Changing an antibody Fv against a T9SS sorting domain protein

The target is a T9SS type A sorting domain-containing protein from the FCB group, possibly a single domain of it.

Target sequence: MESYAGLTENDLSKITTVPNPFVVSSRFEVGAYGLEKTIQFHFLPPKCTIRIFNISGDLIQTIEHTNETSIDTWNLQSYNGQEVAFGVYFYHVDAQGIGEHIGKMAIIK

Starting Fv, numbered sequentially along the heavy (H:) and light (L:) chains: VH: EVKLVESGGGLVQPGGSLSLSCAASGFKGKLLSMTWVRQPPGKALEWLALIVPIENELTTEYSASVKGRFTISRDNSQSILYLQMNALRAEDSATYYCTRLPFSFDAKDYWGQGTTLTVSS VL: DIQMTQSPASLSVSVGETVTITCRATKNFEIFLAWYQQKQGRSPQLLVYAASKLADGVPSRFSGSGSGTQFSLRINSLQSEDFGNYYCQHHNLFTATFGGGTKLEIK

Co-folded model of the target and the binder:
Amino acid sequence: MESYAGLTENDLSKITTVPNPFVVSSRFEVGAYGLEKTIQFHFLPPKCTIRIFNISGDLIQTIEHTNETSIDTWNLQSYNGQEVAFGVYFYHVDAQGIGEHIGKMAIIK
Amino acid sequence: EVKLVESGGGLVQPGGSLSLSCAASGFKGKLLSMTWVRQPPGKALEWLALIVPIENELTTEYSASVKGRFTISRDNSQSILYLQMNALRAEDSATYYCTRLPFSFDAKDYWGQGTTLTVSS
Amino acid sequence: DIQMTQSPASLSVSVGETVTITCRATKNFEIFLAWYQQKQGRSPQLLVYAASKLADGVPSRFSGSGSGTQFSLRINSLQSEDFGNYYCQHHNLFTATFGGGTKLEIK
Repeated sequence: MESYAGLTENDLSKITTVPNPFVVSSRFEVGAYGLEKTIQFHFLPPKCTIRIFNISGDLIQTIEHTNETSIDTWNLQSYNGQEVAFGVYFYHVDAQGIGEHIGKMAIIK
Repeated sequence: EVKLVESGGGLVQPGGSLSLSCAASGFKGKLLSMTWVRQPPGKALEWLALIVPIENELTTEYSASVKGRFTISRDNSQSILYLQMNALRAEDSATYYCTRLPFSFDAKDYWGQGTTLTVSS
Repeated sequence: DIQMTQSPASLSVSVGETVTITCRATKNFEIFLAWYQQKQGRSPQLLVYAASKLADGVPSRFSGSGSGTQFSLRINSLQSEDFGNYYCQHHNLFTATFGGGTKLEIK
């Protein structure tokens, strides 16, 4: 089986998000703490497209991962720049020449 | 090479049941998002059900027209897709196709030849 | 709850003409729209995926465009083998709704 950079679709099953769930608390508020609202995707192939959907299947955000690393981030904002609601979100990873992966994550209070 | 073959169609009386199968071969990797689609004679394509792997667990969804009557499932090897159809009605008469949702990762289309269900007395 | 309105329902044209088929949705789908061709007695065949990307083996006279709620399939220099039915399909992780179809006939 030929693959992109030696990766196969089975390798995509390692993709995960951190933190999951993402817990919104006062320590994540903007201000003196300096904490960022981000979720990290780990074990990404060098290039892929990440699409984030809500439970209704609405597209919330697209992240084009092209920097040849295994990590990228989502700032919990929609493509319109709005903070996303609490709930369950799904993400789809499309790695051309390798395959796809679908995972889920949650944002809670 | 990916190949999909539907089977199990036939004649059924109203109220009856029938199970369709879709044998899949040549898929790379683990799980693929699969769907059942039907087409009554001379009419438009209609999506029925899908089965999608989310974190290695299979999630199912149904169109309103068949929810509660039809069940999509997959065998343990994930090479056979099933559609269990209960409480069949005349309007369920159609050619049934299994297919993959065309996400963009490989630019290819996979449809079988279909299997025909006729519901009549 | 997604509704797909495909137009026109039928179209009669001559070989060599350019045709445009449209698909409108009640919800913003951005890019998850596909176009299929189905000839009489055959299974559907993918023409366009992700709104604008051509499937393998599809002639370059076909093109897809659009985003959000409105999408189009354009066929330049129509050939005799292009007759048949055309369907748009919106899909996401949980639905895969087809439009009502467009019958393309030779004049």

Nothing here rests on a binding measurement; every structure and every effect is a prediction.

The first variant is H:L31P, at a CDR-H1 leucine that has no steady contact with the target. The predicted verdict on binding is no change. Proline makes no steady contact either, and the loop seems to accept its more restricted backbone. The starting design remains the current lead.

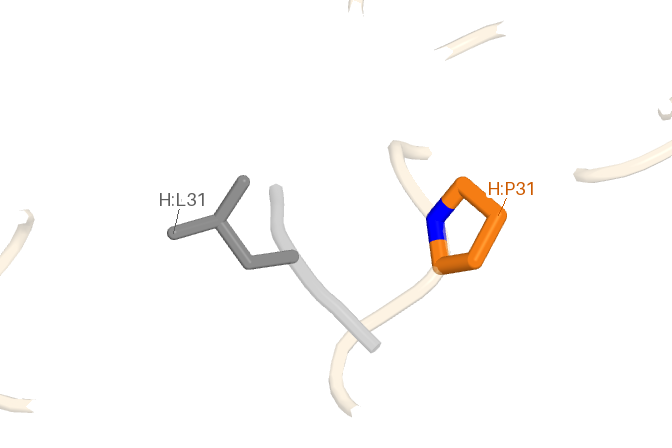
H:L31P, with the old binder laid onto the new pose, the old side chain gray, the new one orange and no target residue (blue in other close-ups) near enough to draw. In every panel, a dashed line is a polar contact in that particular model; some don't hold up in repeat predictions, and the text doesn't count them.

L:L93N replaces a CDR-L3 leucine that rests against target F53, F90 and I102. This variant is expected to bind far less tightly than the current lead. No reliable pose emerges, so there are no new contacts to read. Asparagine is close to leucine in size but polar, and I suspect this hydrophobic patch offers its amide nothing to make up for the water it sheds.

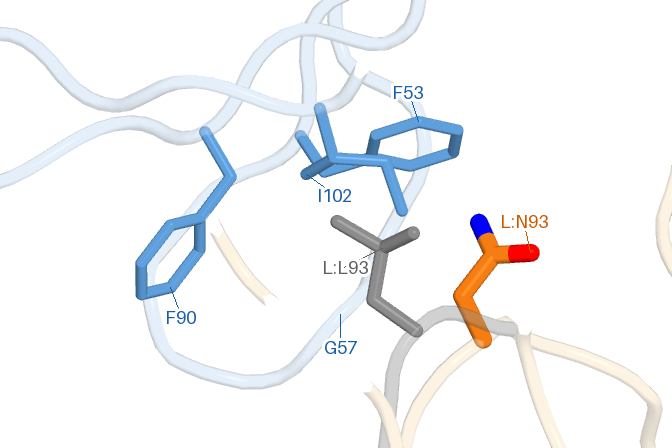
L:L93N beside target F53, G57, F90 and I102.

H:F103V shrinks a CDR-H3 phenylalanine that lies against target H92. Relative to the current lead, it is predicted to bind about the same. Valine only grazes target H92 and E100, and L:E30 loses its contact with target L59. The full ring appears dispensable in this setting, but the lead is unchanged.

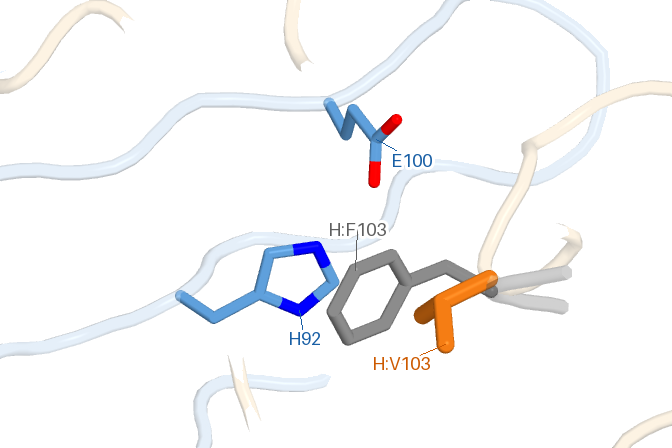
H:F103V with target H92 and E100.

H:E55G/H:F105L alters two heavy-chain loops. In CDR-H2, H:E55 makes a backbone-to-backbone hydrogen bond with target I102, lies along G103 and K104, and bonds to the K104 backbone; in CDR-H3, H:F105 touches target G99 and E100. Predicted binding holds steady. Glycine keeps the bond to I102, the leucine just brushes target R51 and D94, and L:N92 stops packing against target G57. Backbone pairing needs no side chain, which may explain why the glutamate can go.

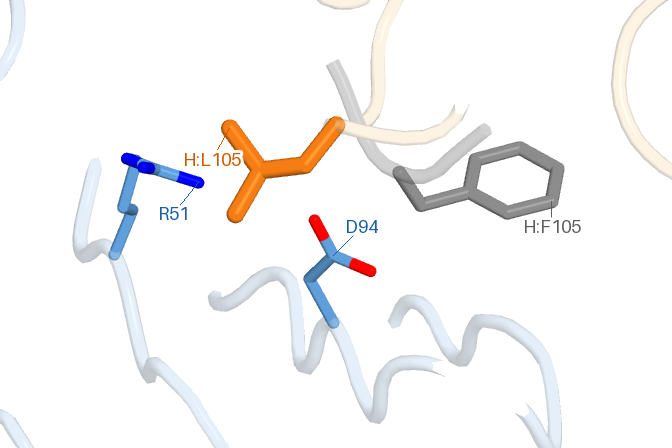
H:F105L near target R51 and D94, with the old binder laid onto the new pose.

H:I54Y changes the neighboring CDR-H2 isoleucine, which sits against target F90, I102, G103 and K104. The variant is expected to bind less tightly than the current lead. It cannot be placed on the target with confidence. A long, rigid phenol is plausibly a poor fit where a compact branched side chain lay close to the strand.

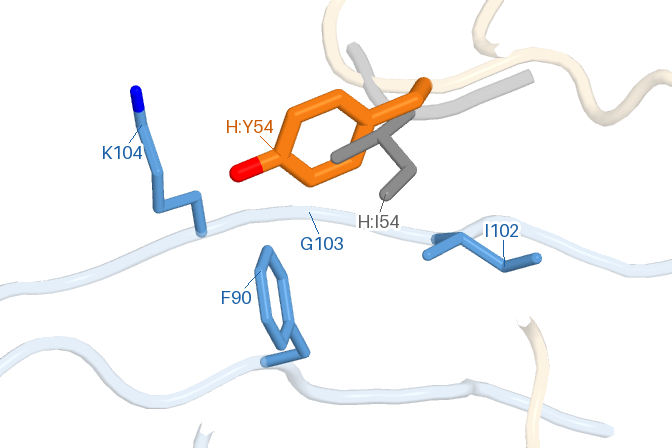
H:I54Y among target F90, I102, G103 and K104.

H:K30S shortens a CDR-H1 lysine that only skims target E9. Against the current lead, predicted binding is about level. Serine gains a hydrogen bond to E9, but a peripheral bond competing with water is probably worth little, and the change is not kept.

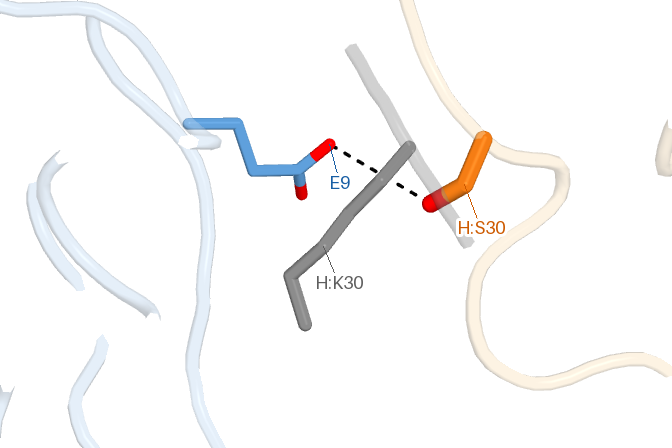
H:K30S and target E9, with the old binder laid onto the new pose.

H:E55L/L:F94V revisits the glutamate on the target I102 to K104 strand and also trims a CDR-L3 phenylalanine that covers target G57 and F90. The computed verdict is weaker binding. H:L55 keeps the I102 backbone bond and the G103 contact but loses K104, while L:V94 packs only against target S56. New contacts, including a salt bridge from H:E57 to target K104, do not compensate. Since glycine was tolerated at H:55, I suspect the loss of the ring against F90, though neither change is tested alone.

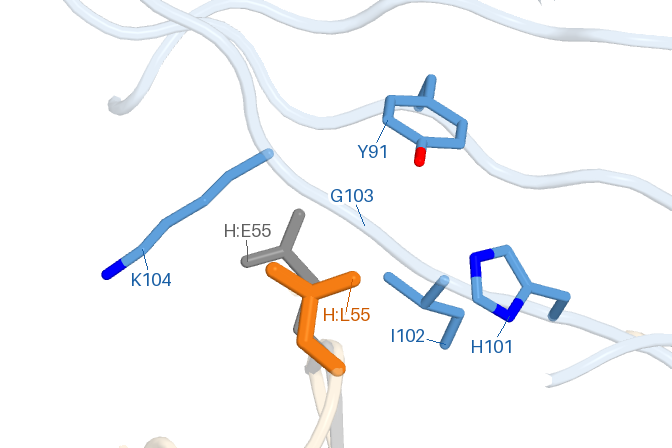
H:E55L alongside target Y91, H101, I102, G103 and K104.

L:E30H swaps a CDR-L1 glutamate that leans on target L59. This variant is predicted to bind more tightly than the current lead, and it takes over that role. Histidine packs against both target L59 and Y79. Nearby, L:N92 gains a hydrogen bond to target D58, and L:L93 pairs its backbone with target G57 while giving up I102. A largely neutral ring likely suits a leucine and a tyrosine better than a carboxylate does, especially with the acidic D58 close by.

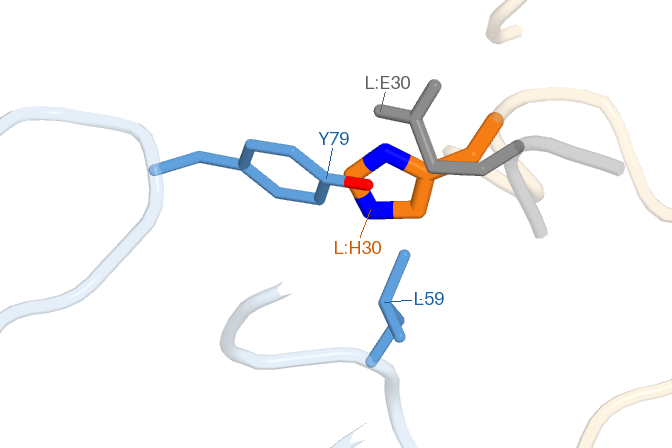
L:E30H with target L59 and Y79.

H:L32G/H:I54A cuts back two aliphatic side chains. In the current lead, H:L32 of CDR-H1 contacts target E100 and I102, and H:I54 contacts target F90, I102 and G103. Relative to that lead, the pair is predicted to bind worse. Glycine hardly reaches E100, and alanine retains F90 and I102 but not G103. CDR-H3 gains hydrogen bonds to target D94 while losing packing on R51 and F53. Thinner hydrophobic cover around I102 is a likely cause, but the two changes cannot be separated.

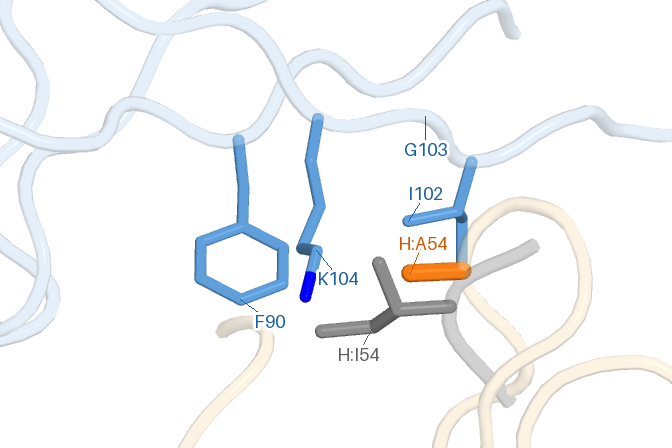
H:I54A facing target F90, I102, G103 and K104.

H:F105I/L:F32L replaces two phenylalanines: H:F105, now against target R51, and L:F32 of CDR-L1, against target R51, F53 and L59. Predicted binding improves, and this becomes the current lead. H:I105 makes a backbone hydrogen bond to target D94, and L:L32 keeps F53 and L59, although H:I54 slips off target G103. Both old rings pressed on R51, so smaller side chains may relieve crowding there. This variant alone does not say which change matters.

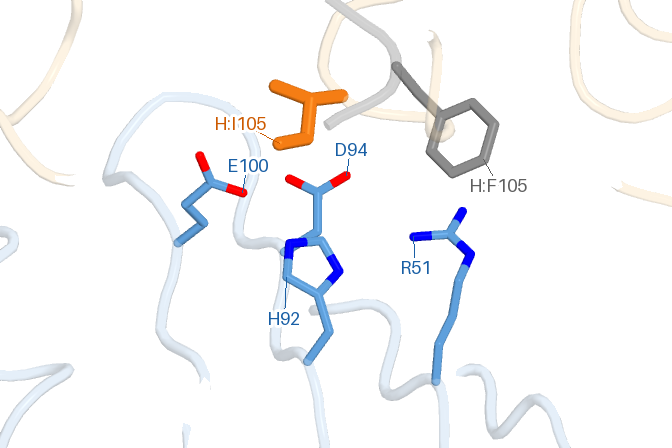
H:F105I with target R51, H92, D94 and E100.

H:D106I/L:N92F makes two polar positions hydrophobic. H:D106 in CDR-H3 lightly touches target Q96 and G97, while L:N92 in CDR-L3 packs on target G57 and hydrogen-bonds to D58. The variant is predicted to bind far less tightly than the current lead. The pose shifts, with the isoleucine on target H92 and the phenylalanine on target F53 and G57. The D58 hydrogen bond is gone, as are the L:K27 salt bridge to D58 and the L:L32 contact with target L59. Loosening the hold on this loop may be the cost, though either change could drive the shift.

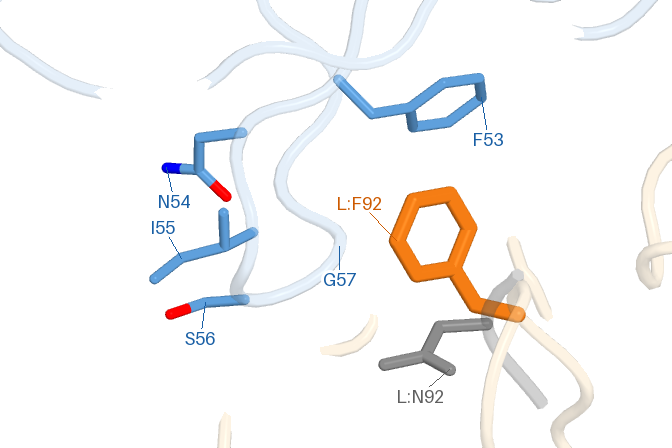
L:N92F beside target F53, N54, I55, S56 and G57, with the old binder laid onto the new pose.

H:K28Y/H:I54W introduces two aromatics, replacing a CDR-H1 lysine that lies on target G97 and I98 and the isoleucine on target F90 and I102. Compared with the current lead, its computed binding is much worse. The tyrosine finds no steady contact. Tryptophan keeps F90 and I102 and reaches target K104, but H:E55 loses both hydrogen bonds to the strand and its contact with G103. As with tyrosine at H:54, bulk seems to be the problem, here prying the loop away, although H:K28Y may contribute.

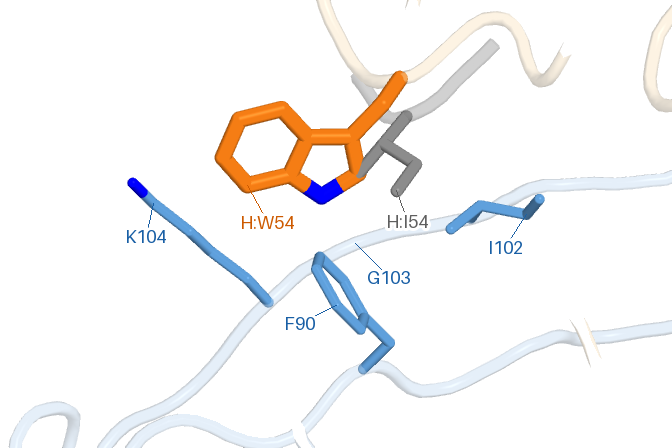
H:I54W against target F90, I102, G103 and K104.

H:F103S returns to the CDR-H3 phenylalanine, which in the current lead spans target R51, F53 and H92. The modelled verdict is a loss of binding. Serine makes only glancing contact with target D94 and E100. Valine was tolerated in the starting design, so the position may need some nonpolar bulk more than a ring as such, or the ring may matter more now that it touches more of the target.

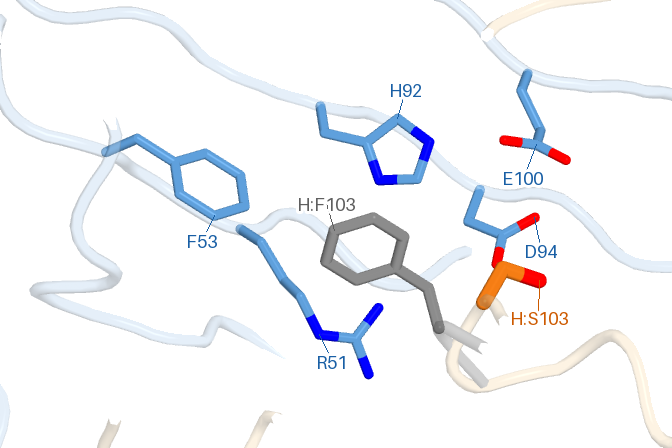
H:F103S with target R51, F53, H92, D94 and E100.

L:F29Y adds a hydroxyl to a CDR-L1 phenylalanine with no consistent target contact. It is expected to bind about as well as the current lead. Tyrosine now touches target D58, but this extra contact apparently adds little, and the lead stands.

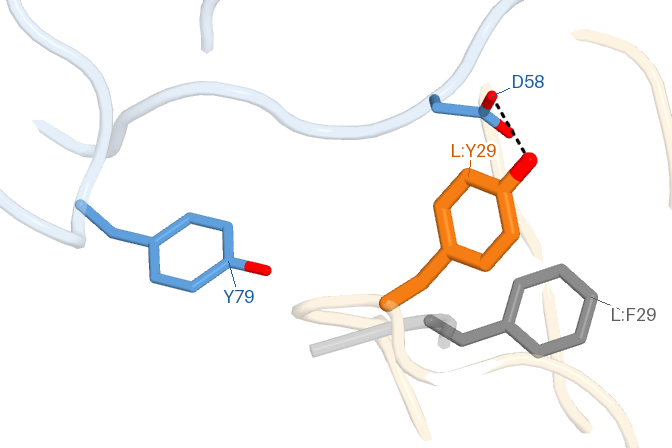
L:F29Y near target D58 and Y79.

H:P53Q replaces a CDR-H2 proline that just grazes target I102. Relative to the current lead, it is predicted to bind better, and it is carried forward. Glutamine touches I102 no more than proline did, so its own contacts do not explain the gain. The adjacent H:I54 regains target G103, which suggests that a less constrained backbone may let the loop settle against the strand.

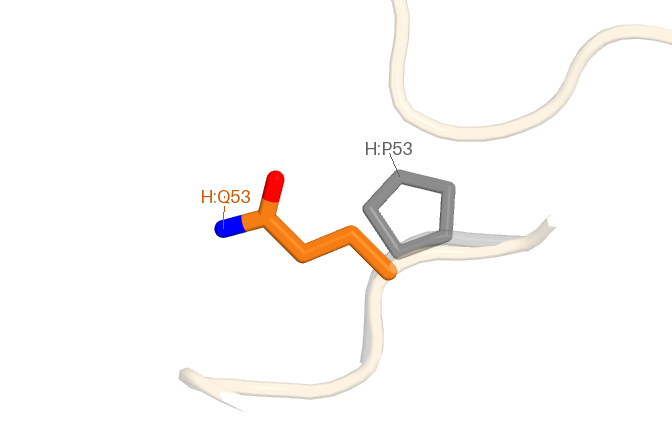
H:P53Q, with no target residue close enough to be drawn.

H:I105F puts phenylalanine back in place of an isoleucine that bonds through its backbone to target D94 and packs on Q96. Predicted binding is essentially unchanged, and isoleucine stays. The ring only brushes those two residues, and H:K28 and H:D106 lose their packing on target G97 and Q96, respectively. Since this reversal costs so little, L:F32L was probably the main contributor to the earlier joint gain, with the caveat that H:P53Q has since been added.

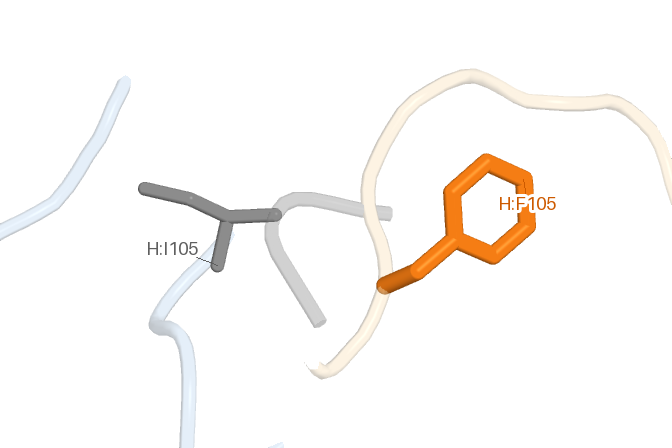
H:I105F, with the old binder laid onto the new pose and no target residue near enough to draw.

H:G29K gives a side chain to a CDR-H1 glycine that scarcely touches target I98. The variant is expected to match the current lead. Lysine packs on target G99 while H:K28 loses target G97, which looks like an even trade, and the change is not kept.

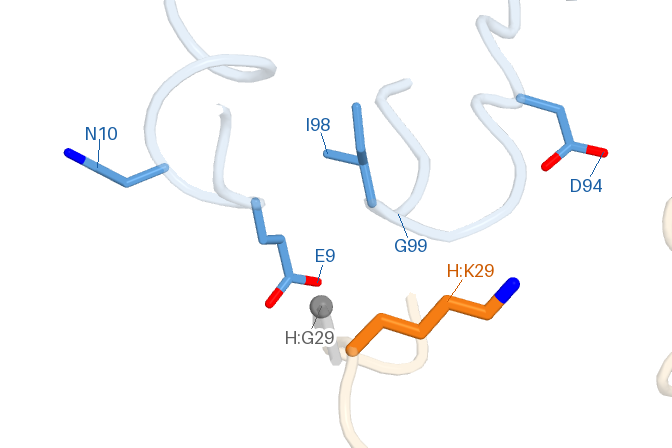
H:G29K among target E9, N10, D94, I98 and G99.

H:F103Y/L:F29Y turns two phenylalanines into tyrosines. H:F103 packs on target F53 and H92 and makes a backbone hydrogen bond to R51; L:F29 has no steady contact. Relative to the current lead, the pair is predicted to bind about the same. H:Y103 lies against R51 and H92, and L:Y29 grazes target Y79. H:I105 gains a backbone bond to target G97, while it and H:D106 lose target Q96. Tyrosine preserves the bulk at H:103, which probably explains the tolerance, and the lead is unchanged.

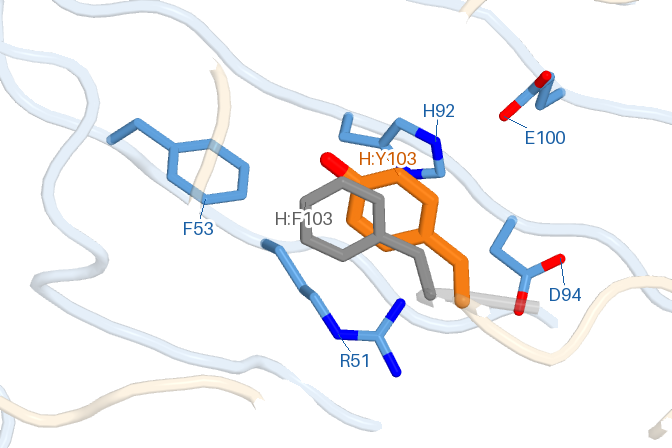
H:F103Y with target R51, F53, H92, D94 and E100.

The best design overall carries L:E30H, L:F32L, H:P53Q and H:F105I. It is predicted to bind far better than the start, with a confidently modelled interface.

Final sequence: VH: EVKLVESGGGLVQPGGSLSLSCAASGFKGKLLSMTWVRQPPGKALEWLALIVQIENELTTEYSASVKGRFTISRDNSQSILYLQMNALRAEDSATYYCTRLPFSIDAKDYWGQGTTLTVSS VL: DIQMTQSPASLSVSVGETVTITCRATKNFHILLAWYQQKQGRSPQLLVYAASKLADGVPSRFSGSGSGTQFSLRINSLQSEDFGNYYCQHHNLFTATFGGGTKLEIK

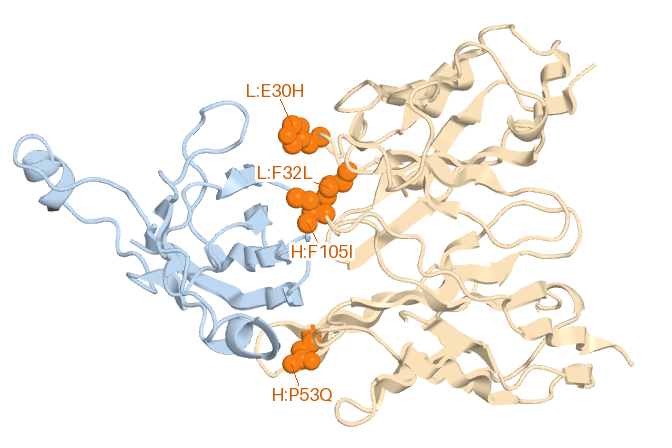
The whole final complex, with the target pale blue, the binder pale orange and side chains that differ from the start as orange spheres.

The predictions favor well-fitted hydrophobic side chains over target F53, F90 and I102. Leucine at L:93 has the clearest support, along with isoleucine at H:54, where both larger and smaller replacements appear in variants that fare worse. Phenylalanine at L:94 and leucine at H:32 look worth keeping, though each was changed only in a pair. H:103 seems to need some nonpolar bulk near target H92. Beside the target strand, glutamine is preferred to proline at H:53, and the backbone bond from H:55 to target I102 appears to matter more than its side chain.

Around target G57 to L59 and Y79, the models favor histidine at L:30 and probably leucine at L:32, with L:N92 and L:K27 as polar partners for target D58. H:29 to H:31, H:105 and L:29 tolerate the changes tried. The things to avoid are a polar residue at L:93, a large aromatic at H:54, a small polar residue at H:103, and added hydrophobic bulk that comes at the expense of the bonds to target D58 or the I102 strand.